The target was a PIN domain-containing protein from unclassified Candidatus Bathyarchaeota.

Target sequence: MTVLVDTGVLVAFHNTRDLNHDAATRLVKSIAGGEMGPAYTTDYVFDEAVTVALTRTGRPDLAVSLGRFILGQGTPPFMEMVNIDDETFARAWTLFTRHSQRGLSFTDCASLATMETMRIERIASFDTDFDGITSRTA

Starting nanobody, numbered sequentially along the chain: QVQLQESGGGLVQPGGSLRLSCAASGDTFFLNVIGWYRQSPGKQRELVATIDNDGFTYHVYSVKGRFTISRENAKNAWYLQMNSLKPEDTGVYYCHAGFWSGEDSWGQGTQVTVSS

Computed backbone of the complex, before any changes:
């Protein structure tokens, strides 16, 4: 069993005021404890998560803290960060044109492309727009 | 929930030493940065020292060289060794735990009094 971790889970985990904070904390703890097998994220998710943390809080220290957590700097690493290459980008573009009316972002489609390439079985996400496209855990 | 239990406060003469201890119990899974704060009479609570999971420390200027924070990860405990104590160090010292989730916890405080 394998899992890809979405932006919304990381952002909600790191922000006590997020509506999904408690659910995200339980989910991240389960993933970090190895209960869902090997865990992945992408450099696009990293970019989005850190940027969202900065814009929502206006505090660079909190955005840096989230980035350090994702990279495993000062905490045991539990996610492998996958770099989006040209092949994955092209596949993400195809998926984006197919799913654009569902509200999936390009980052979401890069995650789907990564899941295909690496045979990742589930996405950890609060975004129900993934339902019917891939297996989602929340 | 994390509970913090402090010990080691007391009355000491100028130039003396005290060692404060803090033990964390409960869910420490995402414990990140830990430290000590103090509140002197009539003043706001202020940071004294912090230590992170990698052992990197910070001490405010007024205590640098005299106070040393340390951490014992296996016990979820941290300590403040306070040497060369001065009357201006008098105050209530609070143990603090910060988590990767953005949450934090505080101890109840322990009185440190430095007087002749």
């Amino acid at each position: 069993m394998t899992v890809l971790v979405d932006t919304g889970v990381l952002v909600a985990f790191h922000n006590t005021r997020d509506l999904n904070h408690d659910a995200a904390t339980r989910l991240v703890k389960s993933i970090a404890g190895g209960e869902m097998g090997p865990a992945y994220t992408t450099d696009y998710v990293f970019d989005e998560a850190v940027t969202v943390a900065l814009t929502r809080t206006g505090r660079p220290d909190l955005a840096v803290s989230l980035g350090r957590f994702i990279l495993g700097q000062g905490t045991p690493p539990f996610m492998e960060m996958v770099n989006i290459d040209d092949e994955t980008f092209a596949r993400a573009w195809t998926l984006f044109t197919r799913h654009s009316q569902r509200g999936l972002s390009f980052t979401d489609c890069a995650s789907l492309a990564t899941m295909e390439t690496m045979r990742i079985e589930r996405i950890a996400s609060f975004d129900t727009d993934f339902d019917g496209i891939t297996s989602r855990t929340a | 929930q994390v509970q913090l239990q402090e010990s080691g406060g007391g009355l000491v003469q100028p130039g003396g030493s005290l060692r404060l201890s803090c033990a964390a119990s409960g869910d420490t899974f995402f414990l990140n940065v830990i430290g000590w704060y103090r509140q002197s009479p009539g003043k706001q609570r202020e940071l004294v020292a912090t230590i992170d999971n990698d052992g990197f420390t910070y001490h405010v200027y007024s205590v640098k060289g005299r106070f040393t924070i340390s951490r014992e990860n296996a016990k979820n405990a941290w300590y403040l060794q306070m040497n060369s104590l001065k009357p201006e160090d008098t105050g209530v010292y609070y143990c603090h735990a910060g988590f990767w989730s953005g949450e934090d916890s505080w101890g109840q405080g322990t009185q440190v009094t430095v007087s002749s």

All structures and binding outcomes here were computational predictions, and none was measured.

## Step 1: Ser101

In this model, leucine in place of the binder's Ser101 appeared to leave it far worse at binding. The serine, in the CDR3 loop, had rested against target Phe13. Leucine often suits an aromatic neighbor, but this variant had no reliable placement on the target, so the cause was unclear. The starting design stayed.

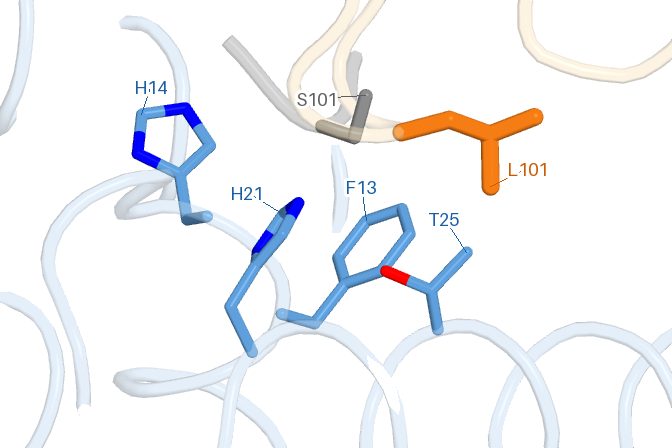
Leucine (orange) in place of Ser101 (gray), overlaid on the earlier pose, near target Phe13, His14 and His21 (blue). Throughout, dashed lines are the polar contacts of just the one model drawn; a bond that most other predictions lack is treated as absent in the text.

## Step 2: Phe30 and Glu103

Tyrosine in place of Phe30, with leucine in place of Glu103, gave much weaker computed binding. Binder Phe30, in CDR1, had lain against target Phe13, Val28, Lys29 and Phe69, a largely nonpolar patch where a hydroxyl might lack a partner. Glu103 had hydrogen-bonded to target His21, which leucine's side chain cannot do. No dependable complex emerged, and either swap could have been responsible. Both were dropped.

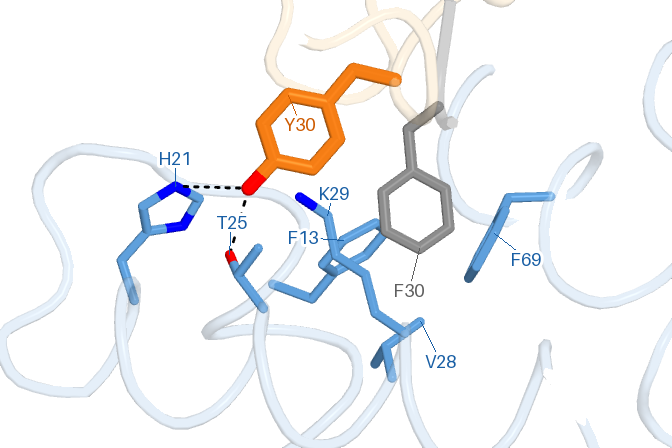
Tyrosine in place of Phe30, with target Phe13, Val28, Lys29 and Phe69.

## Step 3: Trp100 and Gly102

With phenylalanine in place of Trp100 and asparagine in place of Gly102, binding rose, per the model. The smaller ring kept tryptophan's target partners: Phe13, Arg68, Phe69, Gly74 and Thr75. Glycine had only grazed target His14 and Thr16, whereas asparagine's amide could form hydrogen bonds, and Asn102 bonded to both the backbone and side chain of His14.

Elsewhere, binder Asn32 gained hydrogen bonds to target Ser65 and Arg68, while binder Phe29 left target Lys29. The added bonds plausibly helped, but neither swap was tested alone. The pair entered the best design so far.

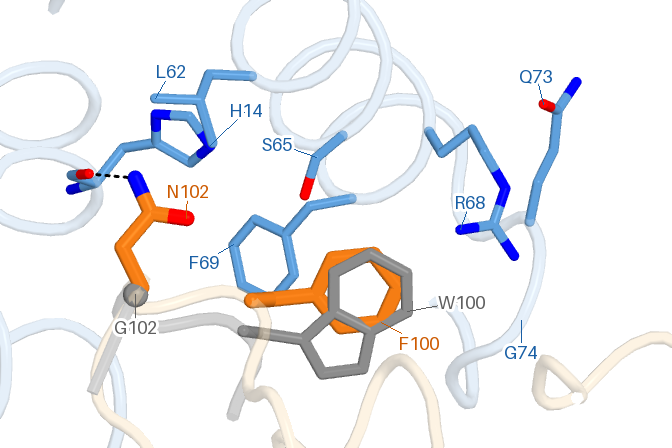
Phenylalanine in place of Trp100 and asparagine in place of Gly102, with target His14, Arg68, Phe69 and Gly74.

## Step 4: Phe29

Leucine in place of the binder's Phe29 appeared to make it a much poorer binder in the model. In this design, the CDR1 ring had leaned on target Ala32 and Pro76, and its backbone had hydrogen-bonded to target Thr75. The smaller leucine may have supported that arrangement less well, though its own position could not be established. Phenylalanine stayed.

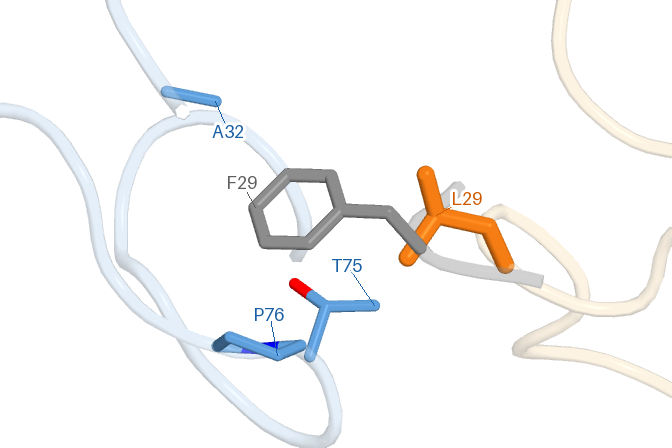
Leucine in place of Phe29, with target Ala32, Thr75 and Pro76.

## Step 5: Asp27 and Phe30

Much weaker binding was computed for threonine in place of Asp27 together with valine in place of Phe30. Binder Asp27 had formed a salt bridge with target Lys29, which requires a charge that threonine lacks. Valine offered far less surface than Phe30 for covering the nonpolar patch. Either loss could explain why the model found no convincing fit, and neither swap was kept.

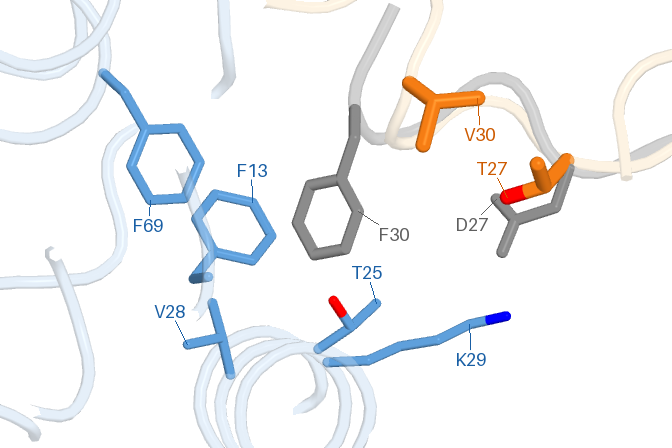
Threonine in place of Asp27 and valine in place of Phe30, overlaid on the earlier pose, with target Phe13, Val28, Lys29 and Phe69.

## Step 6: Ser101 and Glu103

Isoleucine in place of Ser101 and histidine in place of Glu103 were tried, and modelled binding dropped sharply. The binder's serine had touched target Phe13, and its glutamate had bonded to target His21 while lying near the like-charged Asp22. Any relief of that repulsion was evidently not enough. The variant's placement was uncertain and the two effects inseparable, so both were discarded.

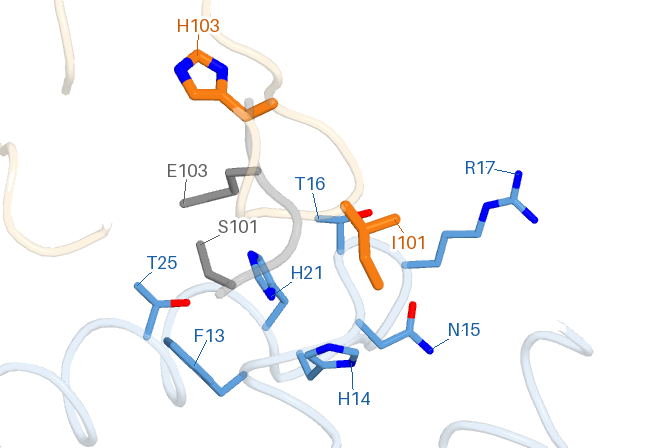
Isoleucine in place of Ser101 and histidine in place of Glu103, overlaid on the earlier pose, with target Phe13, His14, Thr16 and His21.

## Step 7: Asn32 and Phe100

In the model, arginine in place of Asn32, with leucine in place of Phe100, left the binder far worse at binding. Binder Asn32 had bonded to target Ser65 and Arg68, so arginine may have brought two positive charges together. Leucine removed the flat ring lying against target Phe13, Arg68 and Phe69. Without a trustworthy structure, both explanations remained guesses, and the pair was dropped.

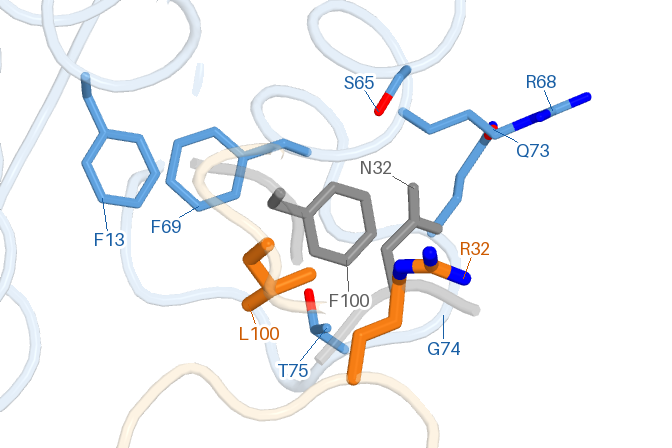
Arginine in place of Asn32 and leucine in place of Phe100, with target Phe13, Ser65, Arg68 and Phe69.

## Step 8: Asn53

Computed binding was essentially unaltered with serine in place of Asn53. This CDR2 residue of the binder kept its contact and hydrogen bond with the backbone of target Gly74, and added a bond to target Arg68. Meanwhile, binder Asn102 lost its bond to the target His14 side chain and touched target Leu62. Gains and losses may have cancelled. Asparagine was retained.

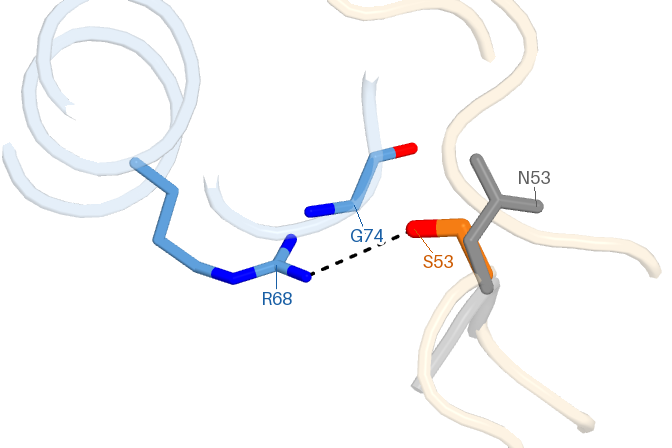
Serine in place of Asn53, with target Arg68 and Gly74.

## Step 9: Val33

With alanine in place of Val33, predicted binding fell steeply. This binder valine had made no lasting contact with the target, so contacts did not explain why the variant lacked a credible docked structure. Valine may have braced the binder's own loops, and it stayed.

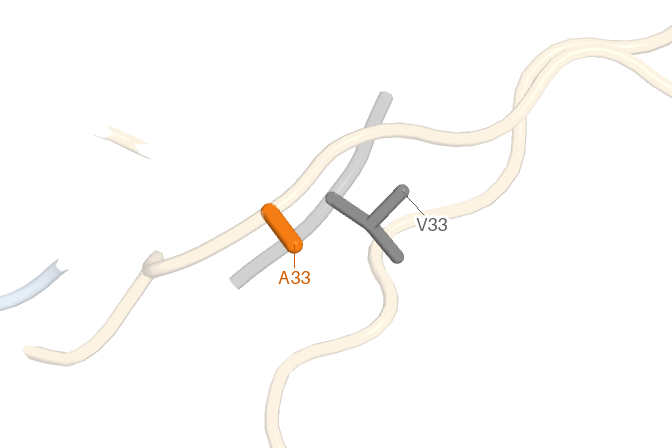
Alanine in place of Val33, with no target residue close enough to draw.

## Step 10: Glu103

Threonine in place of Glu103 appeared, in the model, to leave binding far worse. The binder's glutamate had both pressed against and hydrogen-bonded to target His21, and the variant found no clear position. This single swap suggested that glutamate's reach or charge mattered despite the nearby target Asp22, consistent with steps 2 and 6. Glutamate remained.

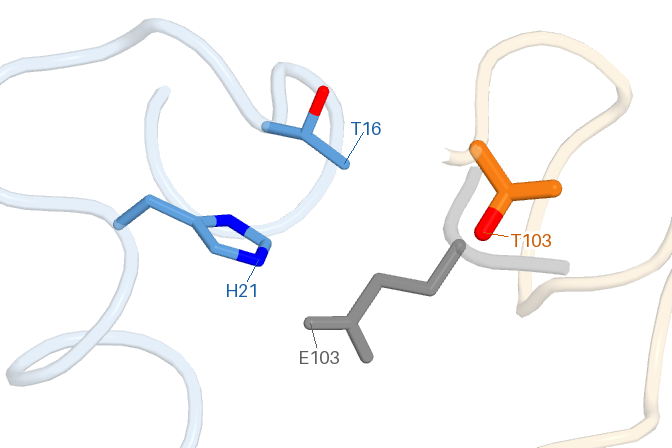
Threonine in place of Glu103, with target Thr16 and His21.

## Step 11: Gly98

Tighter binding was computed for leucine in place of Gly98. Neither residue, at the base of the binder's CDR3, made steady contact with the target. However, binder Phe30 extended its contacts to target Ala32 and Phe78, and binder Phe29 returned to target Lys29, while binder Asn32 lost its bonds to target Ser65 and Arg68. Leucine may have stiffened or repositioned the loops, favoring nonpolar packing. It joined the best design so far.

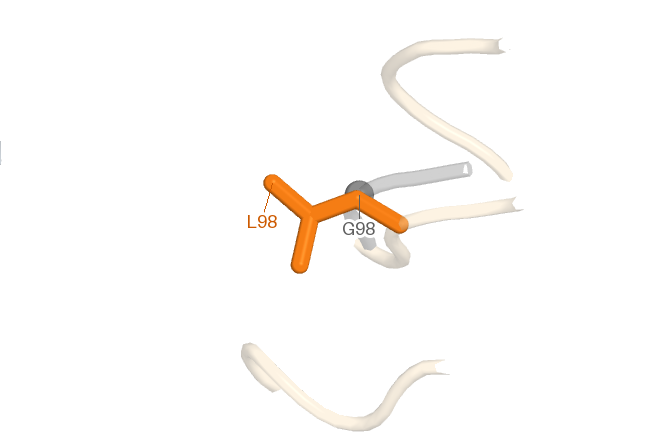
Leucine in place of Gly98, with no target residue close enough to draw.

## Step 12: Asp54

Asparagine in place of Asp54 was tried, and binding dropped heavily, per the model. The binder's CDR2 aspartate had formed a salt bridge with target Arg68, whereas asparagine only brushed Arg68 and Gly74. Binder Phe29 also shifted from target Lys29 to Pro76, and binder Phe30 lost target Phe78. Since aspartate and asparagine are similar in shape, the lost charge was the likely cause. Aspartate stayed.

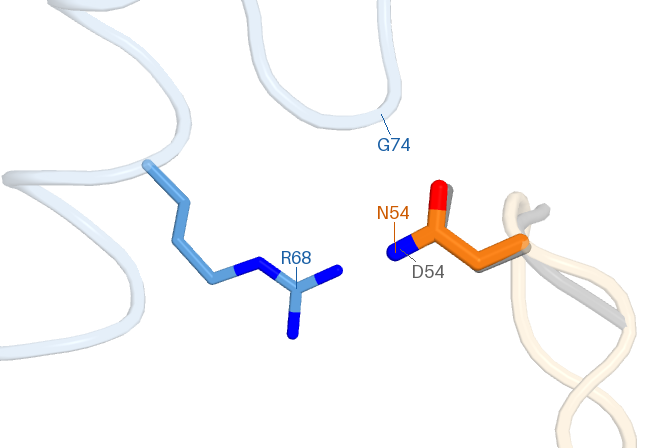
Asparagine in place of Asp54, with target Arg68 and Gly74.

## Step 13: Phe29

In this model, leucine in place of the binder's Phe29 appeared to improve binding. Both side chains rested on target Lys29, so contacts alone did not explain the gain. The same swap had fared badly in step 4, before Leu98 was present, when the ring faced target Ala32 and Pro76. Leucine perhaps suited the lysine's hydrocarbon stem better than that earlier site. It was carried forward.

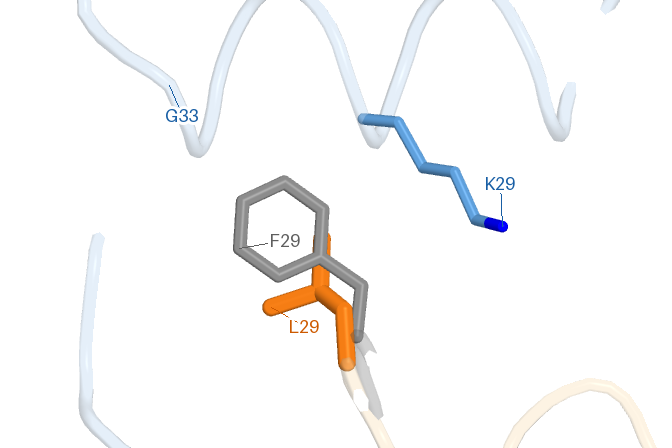
Leucine in place of Phe29, with target Lys29 and Gly33.

## Step 14: Ser101

Computed binding was far weaker with alanine in place of Ser101. The binder's serine had still touched target Phe13, but the alanine variant could not be placed with confidence. Bulk might have explained leucine and isoleucine here, but not alanine. All three lacked serine's hydroxyl, which may have supported the loop's shape, since it showed no hydrogen bond to the target. Serine was kept.

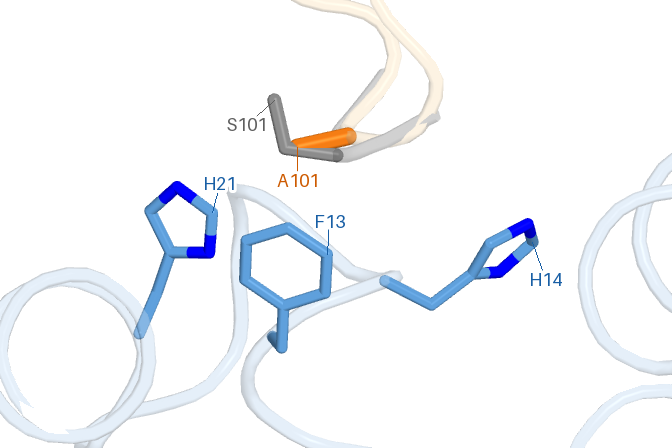
Alanine in place of Ser101, with target Phe13, His14 and His21.

## Step 15: Phe30 and Phe100

With isoleucine in place of Phe30 and methionine in place of Phe100, modelled binding fell greatly. Binder Phe30 had covered the patch including target Phe13, Val28, Phe69 and Phe78, while Phe100 had lain along target Arg68, Phe69, Gly74 and Thr75. Both replacements were nonpolar, yet no reliable complex resulted, suggesting that ring shape mattered at one or both positions. Neither was kept.

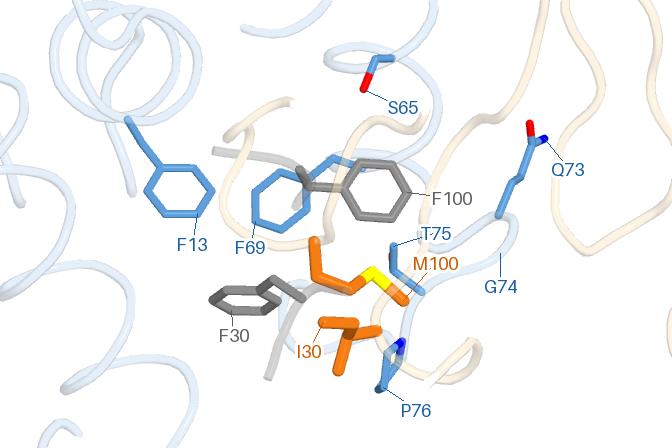
Isoleucine in place of Phe30 and methionine in place of Phe100, with target Phe13, Phe69, Gly74 and Thr75.

## What the predictions favored

The best design overall came from step 13 and carried Leu29, Leu98, Phe100 and Asn102. It was predicted to bind far better than the start, with moderate confidence in its interface.

Final sequence: QVQLQESGGGLVQPGGSLRLSCAASGDTLFLNVIGWYRQSPGKQRELVATIDNDGFTYHVYSVKGRFTISRENAKNAWYLQMNSLKPEDTGVYYCHALFFSNEDSWGQGTQVTVSS

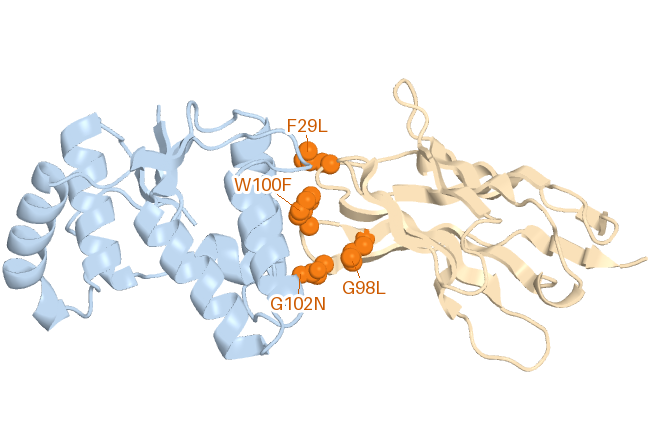
The final complex, with the target pale blue, the binder pale orange and the changed side chains as orange spheres.

The predictions favored aromatic rings at binder positions 30 and 100, against the surface around target Phe69, although those positions were changed only in paired swaps. Around them lay polar contacts: binder Asp54 with target Arg68, Asp27 with target Lys29, Glu103 with target His21, and Asn102 with target His14. Binder position 53 accepted asparagine or serine beside target Gly74.

Away from direct contact, the model preferred binder Val33 and Leu98, and it favored Leu29 only once Leu98 was present. The clearest changes to avoid were neutralizing the binder's Asp54, shortening Glu103, trimming Val33 and making Ser101 nonpolar.